# Side-chain swaps in a minibinder for a FadR family regulator

The target is a FadR family transcriptional regulator from Pseudomonadota.

Target sequence: MQPRSRTDLVTDAIRQRIQRGVFPLGSKLPSEQAIAIDFQVSRTVVREAVARLKSDGLLETRKGAATRVRAPNEPVGEGLSMPKSIDGLLGFLEVRRAIEMEMAALAAVRRTNRQCREVEAALLAIDHSTRDGKSGVREDLEFHLSIGHATSNAYWTQFVQLFADSMQSAIGVTRANEARRNDFSAAVADEHRQIYAAILEQDPEKARDAVRLHLTGASERIVQADTEFWKHEGGDLARIWAKHAAIKARNQG

Starting binder: MIKKARREAMKFLLEFFARFINRFGNFPDLDPEESKQSRKDFEESQQAFNKIVKEFLKKEKKKS

Folding the sequences together gives this model.
Amino acid sequence: MQPRSRTDLVTDAIRQRIQRGVFPLGSKLPSEQAIAIDFQVSRTVVREAVARLKSDGLLETRKGAATRVRAPNEPVGEGLSMPKSIDGLLGFLEVRRAIEMEMAALAAVRRTNRQCREVEAALLAIDHSTRDGKSGVREDLEFHLSIGHATSNAYWTQFVQLFADSMQSAIGVTRANEARRNDFSAAVADEHRQIYAAILEQDPEKARDAVRLHLTGASERIVQADTEFWKHEGGDLARIWAKHAAIKARNQG
Amino acid sequence: MIKKARREAMKFLLEFFARFINRFGNFPDLDPEESKQSRKDFEESQQAFNKIVKEFLKKEKKKS
């Protein structure tokens, strides 16, 4: 059997790293020289492999900038179902709890000091946004995404991205509910701090338990939401959510 | 209310796994060294997700 060309091997290796999230969407590709050293091939081979991946639509280079892994115009994972109802929201929170418990436990074991500082920065951004009178929805989402990055497992990083839009929508509802009561707001802030503390301490069981407390708490607070929330803000958010799910559904026959 | 939420949770879990498998389920041939680490990472994530699904099914049986 004839061996594959070195260009074919490098092209396929980079493609797989992109597909597996080792090279995250939107991130800079390592330099051609660094790739050449890593794969023990000439820079000419790397340049050819990169050119093929650009032609395939996986990489892009803007004038005067580094080559990047192409992010589609639409977010990755946009095709996932959105919760359509209170029961859907509670169900999504249950799935989040199961997944994020294991994600946080792994992050606690594997995080680097830099990744831990990124989780801390995301935590502080929630507090900052809230003090500025903003919802904190995007910052809350980024906090949970940063924990995914801290797992040092590209499949976890990419998996979290698959449901980021659904998470953002759910966080929008839960944070709107929690903002109506000072005890809810205080509990949420403390819950986030406990998750970060467990990751800082590199204690996977504490991280798992902190996430369980947080997402169980979010569900319980939704169950406790008063009629006024659902008549006004909560209902509006839920209807917007249902509308987005209907838009994303394929055309009716 | 709790039964409906549980049914919705199972739908989301199944959809998430389906999209994960569709995106990452095929492995092209790779440099042996990179293939080894990437395979380990994939197997780890698969084991975690299988465990999550198994726990959901176990809780469904206990509550029914």

All structures and binding effects here are computed, not measured.

## Design 1: F16L, D41N, F49E

The model says these swaps weaken binding. All three lie in the binder's helices, but neither this design nor the start docks convincingly, so contacts cannot explain the result. The start remains the incumbent, the best design so far.

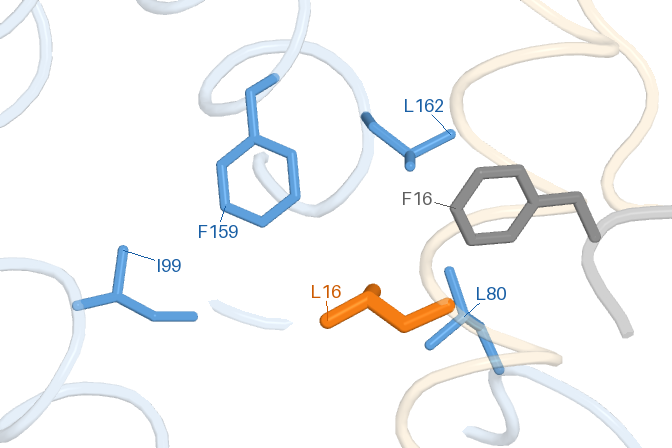
F16L near target L80, I99, F159 and L162, with the old side chain gray, the new orange and target residues blue. Throughout, dashed lines are the polar contacts of just the one model drawn; some don't hold up in repeat predictions, and the text doesn't count them.

## Design 2: F17Y, S38E

This pair is predicted to enhance affinity, making it the incumbent. A credible complex appears, with E38 in the binder's second helix lying against target Y155 and hydrogen-bonding to it. Glutamate's longer reach may help, though Y17, in the first helix, could contribute without any lasting contact.

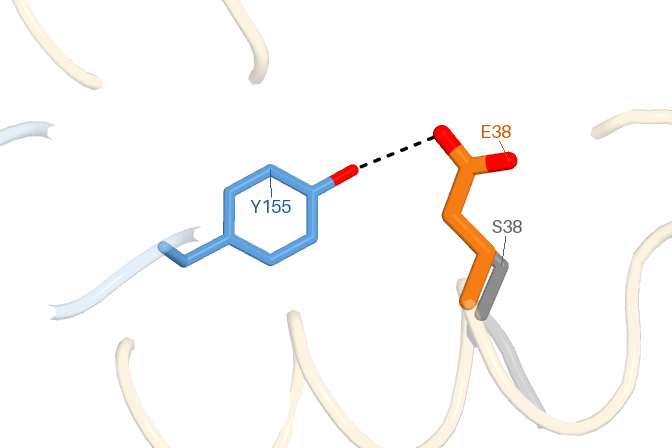
S38E beside target Y155.

## Design 3: M1N, A9Q, F12Y, D41L

The expected effect on affinity is strongly detrimental, and the incumbent stays. There, binder A9 sits against target G91 and E94, and F12 against a patch including G88, G91 and F92. Glycines allow close approach, so larger, more polar replacements may fit poorly. The new design cannot be placed reliably, leaving the cause uncertain.

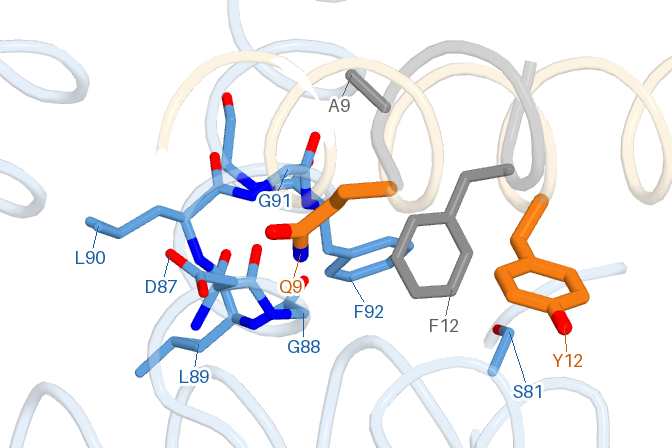
F12Y and A9Q near target G88, G91 and F92.

## Design 4: K4V, D41L

Modelling indicates a weaker interface, so both swaps are dropped. Binder position 4 still meets target D87, but without a complementary positive charge. L41 keeps aspartate's contacts with target N153 and Y155, including a backbone hydrogen bond. The binder shifts, however, and its F16 leaves target I99.

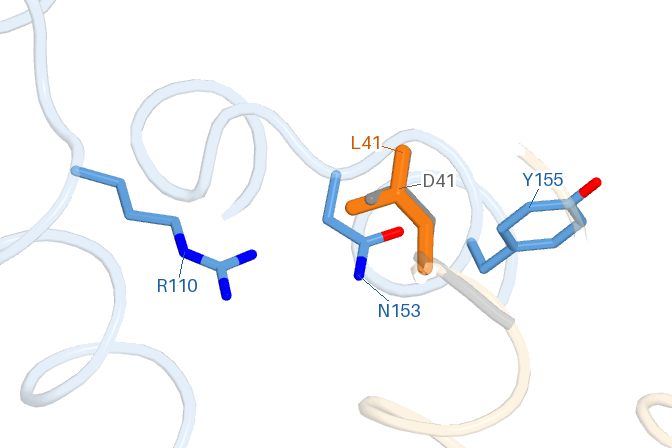
D41L near target R110, N153 and Y155.

## Design 5: F12I, G25E

Predicted affinity falls relative to the incumbent, which stands. The smaller I12 keeps target F92 and reaches V95, giving up the rest of phenylalanine's patch. Binder E25 finds no partner, and neighboring F24 loses target Q158. Replacing a flexible loop glycine may be costly.

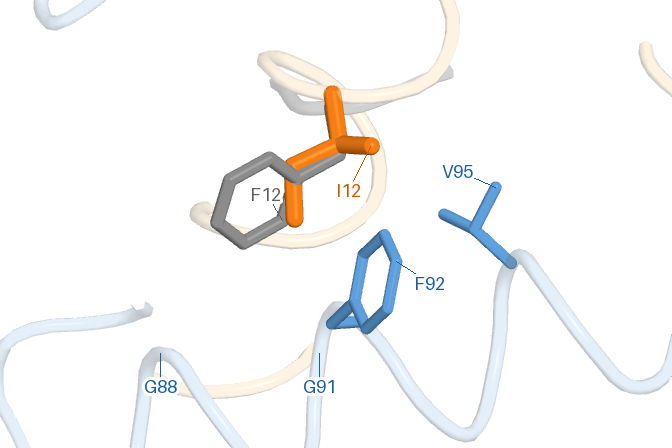
F12I near target G88, G91, F92 and V95.

## Design 6: F42Y, S45L

The computed effect is beneficial, giving a new incumbent. Binder S45 only grazed the target, whereas L45 nestles against its Y155, W156 and F159, plausibly burying aromatic surface that serine left uncovered. Binder Y42 retains phenylalanine's contact with target Y155.

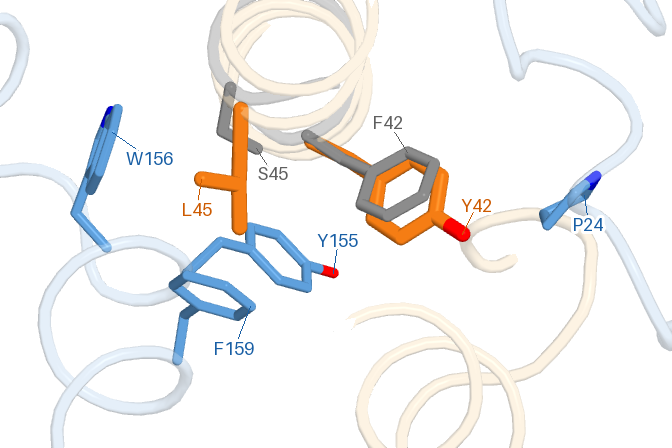
S45L and F42Y near target Y155, W156 and F159.

## Design 7: F12I, L57E

The model finds a stronger interface, and both swaps carry forward. Binder I12 again settles on hydrophobic target F92 and V95. Position 57, in the second helix, has no regular partner before or after, and glutamate should suit solvent better than leucine. F12I also appeared in design 5, so its companion swap or the background evidently matters.

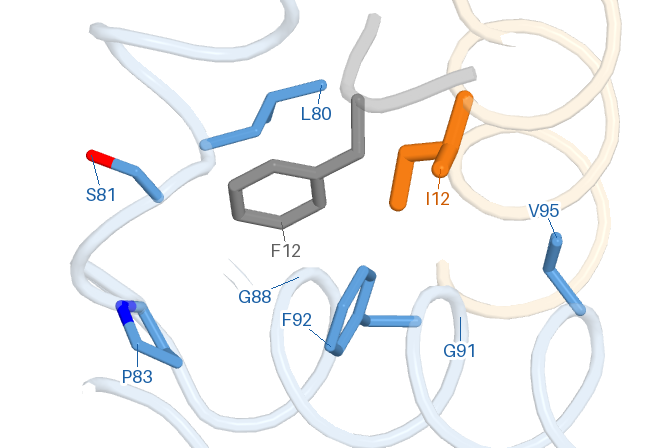
F12I near target G88, F92 and V95.

## Design 8: E8K, E15D, G25I, Y42F

These swaps are predicted to reduce affinity and are discarded. Binder K8 keeps target D87 but loses G88, and the shorter D15 leaves target V76. F42 still touches target Y155, and I25 touches nothing consistently. As the binder moves, its E38 loses the hydrogen bond to Y155, perhaps adding to the cost.

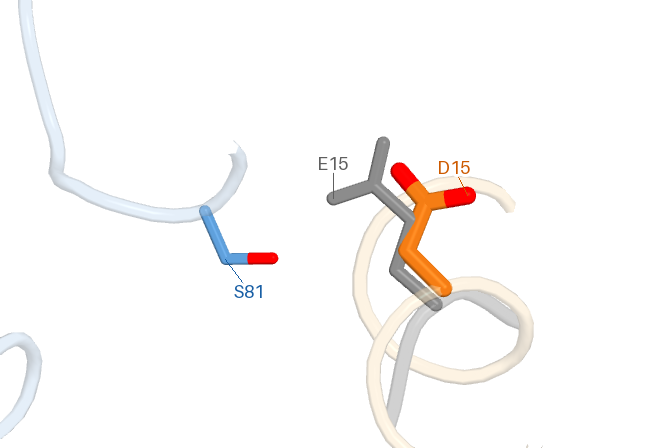
E15D beside target S81.

## Design 9: F16I, G25F

The expected effect is detrimental, leaving the incumbent in place. Binder F16 spanned target F92, V95, I99, F159 and F163; isoleucine keeps the last two and adds L80. Binder F25 merely brushes target R68, while E44 loses its hydrogen bond to target W156. Either swap could be responsible.

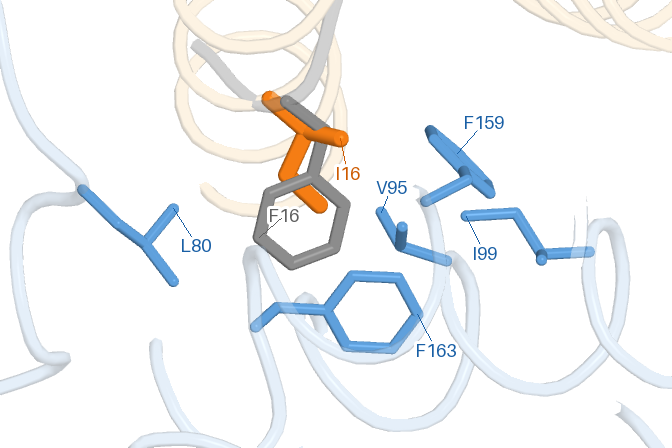
F16I near target L80, V95, I99, F159 and F163.

## Design 10: I12Q, E15N

The modelled interface weakens, and neither swap is kept. Binder Q12 hydrogen-bonds to the backbone of target G88 but gives up V95, while N15 almost loses target V76. A new hydrogen bond may not repay the loss of nonpolar contact.

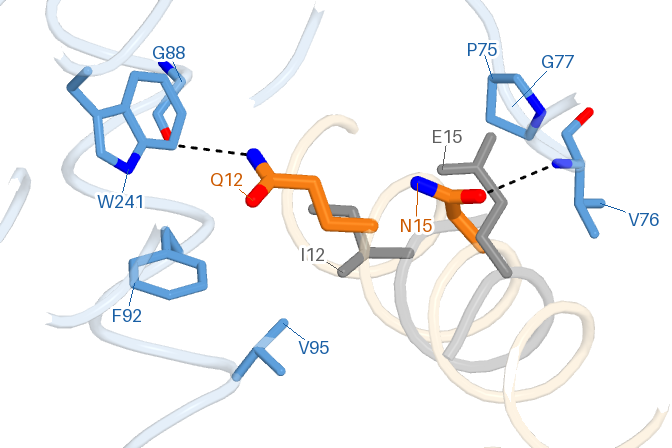
I12Q and E15N near target V76, G88, F92 and V95.

## Design 11: Y17H, A18P

Predicted affinity drops sharply, so the incumbent holds. Binder H17 loses tyrosine's contact with target Q19. Proline lacks the backbone NH that a helix needs and probably distorts the first helix, consistent with binder F16 leaving target F92 and V95.

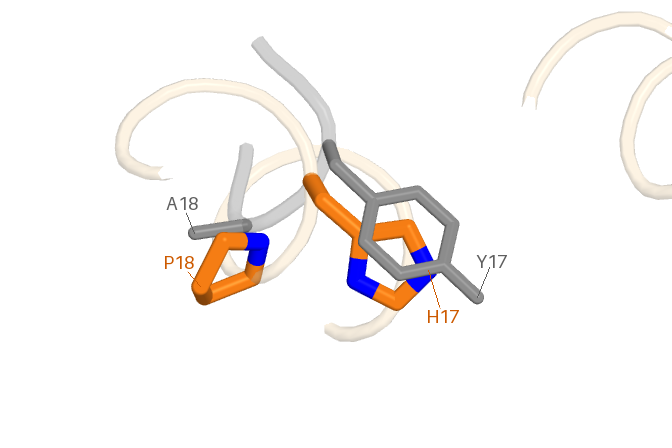
Y17H and A18P, with no target residue close enough to draw.

## Design 12: E15I, R19A, E43L, A48V

The computed effect is favorable, and this becomes the incumbent. Binder position 15 trades target V76 for L80, a natural partner for isoleucine. V48 keeps alanine's contact with target W156 and extends to E102. Binder positions 19 and 43 have little or no contact either way. Better nonpolar packing is a plausible explanation.

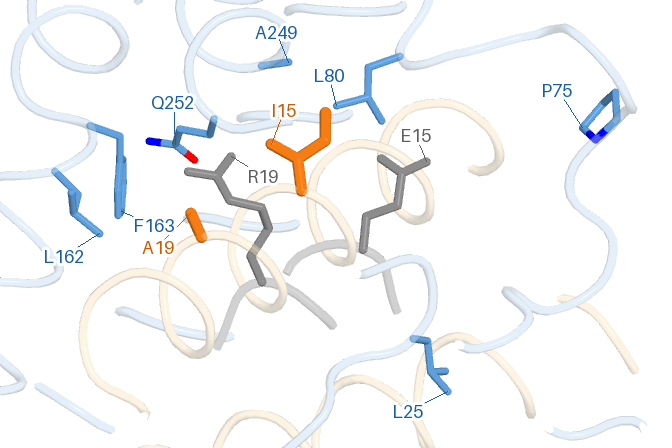
R19A and E15I near target L80, L162 and F163.

## Design 13: F16Q, I52A

The model says binding is about unchanged, and the incumbent stays. Binder Q16 keeps target F159 and F163 but releases F92, V95 and I99, while A52 nearly withdraws from target A98 and I99. Binder V48 now reaches I99, which may partly compensate.

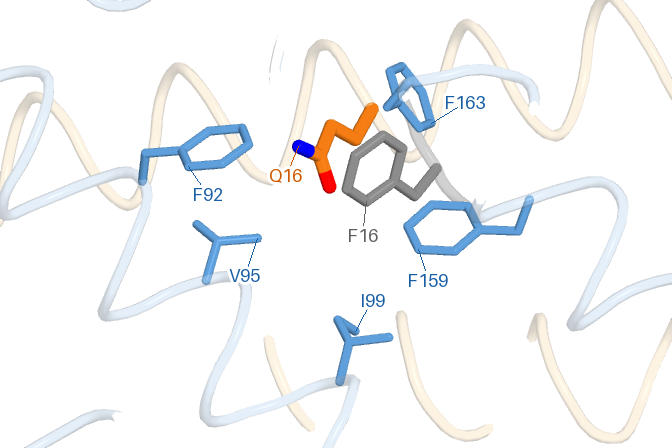
F16Q near target F92, V95, I99, F159 and F163.

## Design 14: I21R, F27Y, D41T, F49Y

This set is predicted to reduce affinity greatly and is rejected. Binder R21 moves from target P24 to L25, Y27 has no partner, and T41 retains aspartate's contacts. Binder Y49 loses target I99, perhaps because its hydroxyl suits that nonpolar site poorly. The hydrogen bond from binder E44 to target W156 also disappears.

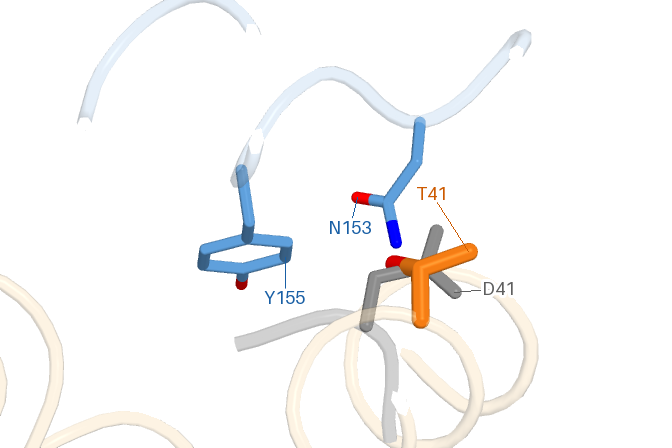
D41T beside target N153 and Y155.

## Design 15: P28I, N50K

Little effect on affinity is expected, and the incumbent remains. Binder K50 forms a salt bridge with target D56, and loop residue I28 skims target Q19. The added contacts bring no clear benefit, possibly because pairing charges costs them favorable interactions with water.

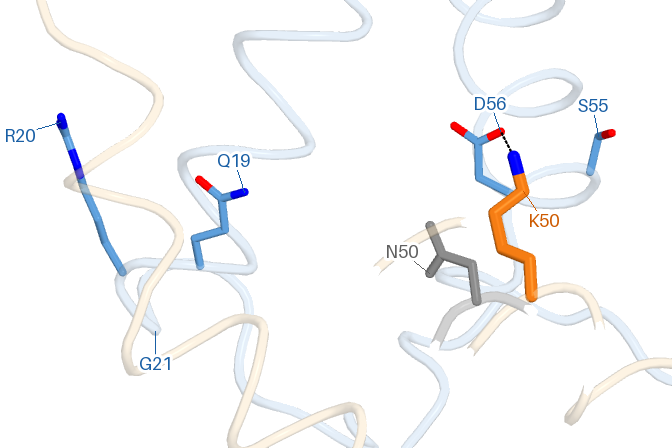
N50K near target R20 and D56.

## Design 16: A5I, F56Y

Modelling points to weaker binding, so the swaps are dropped. Binder I5 adds target L90 to its contact with D87. Binder Y56 hydrogen-bonds to target E94 but loses phenylalanine's contacts with V95 and A98. As in design 10, exchanging nonpolar packing for a hydrogen bond may be a poor trade.

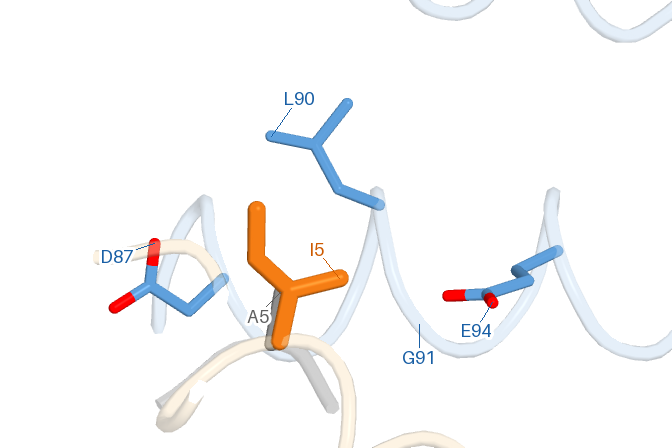
A5I near target D87, L90, G91 and E94.

## Design 17: A9W, A18R

Affinity is predicted to fall steeply, and the incumbent stands. Binder W9 keeps target E94 and reaches V95 but leaves G91, suggesting that the bulky ring cannot fit where alanine did. Binder R18, like the alanine before it, has no lasting contact.

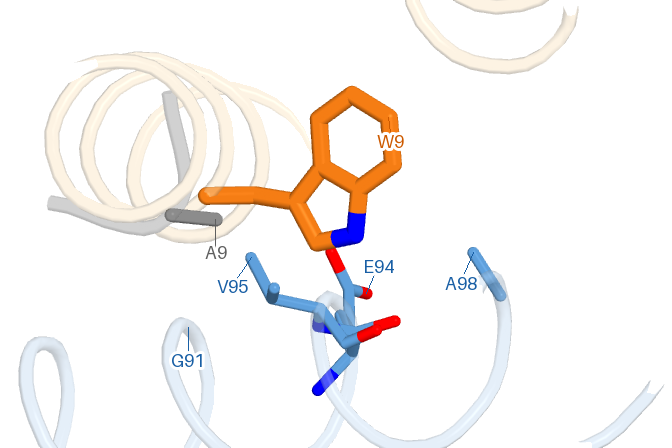
A9W near target G91, E94, V95 and A98.

## Design 18: L14N, F16Q, Q46A

The expected effect is beneficial, and all three swaps are kept. Binder position 14 moves from a glancing contact with target L25 to D56, a reasonable neighbor for asparagine. Q16 again keeps only target F159 and F163, while A46 grazes target Q19. In the shifted complex, binder Y17 and I21 meet target R15, and A18 meets L58. These new contacts may outweigh those lost with phenylalanine.

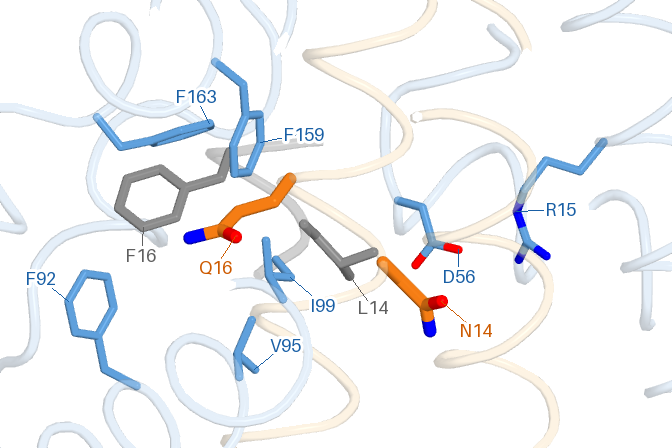
F16Q and L14N near target R15, D56, F159 and F163.

## The overall best design

Design 18 combines the swaps of designs 2, 6, 7, 12 and 18. It has a confidently modelled interface and is predicted to bind far better than the start.

Final binder: MIKKARREAMKILNIQYAAFINRFGNFPDLDPEESKQERKDYLELAQVFNKIVKEFEKKEKKKS

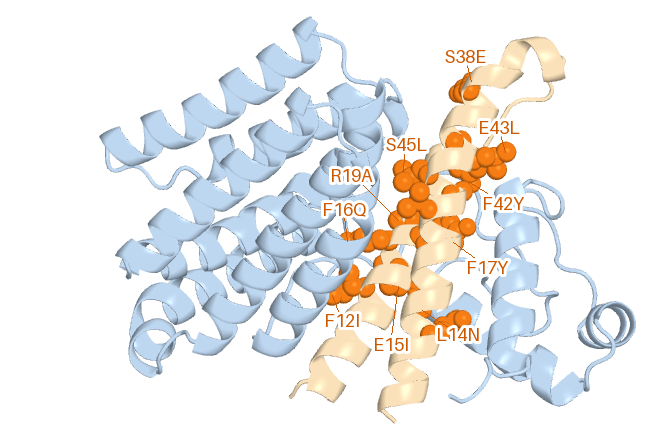
The final complex, with the target pale blue, the binder pale orange and side chains changed from the start as orange spheres.

## What this target wants

Because swaps always came in groups, individual preferences are inferences. The predictions favor nonpolar side chains at binder I12, L13, I52 and F56, covering target F92, V95, A98 and I99. Binder F20, L45, V48 and F49 do likewise around target Y155, W156 and F159, and I15 suits target L80. Position 16 tolerates glutamine, and position 9 appears to need a small residue opposite target G91.

Polar residues complete the predicted interface. Binder E38 hydrogen-bonds to target Y155, E44 to N153 and W156, and N22 to the backbone of the loop around N73. Binder R6, E44, K51, E57 and K61 form salt bridges with target E94, R110, E102, R4 and D8, respectively.

On the binder, the predictions favor keeping A18, G25 and D41, since every design replacing one fared worse. They argue against bulk at position 9, proline in the first helix, and polar groups at positions 12, 49 and 56 that displace hydrophobic packing.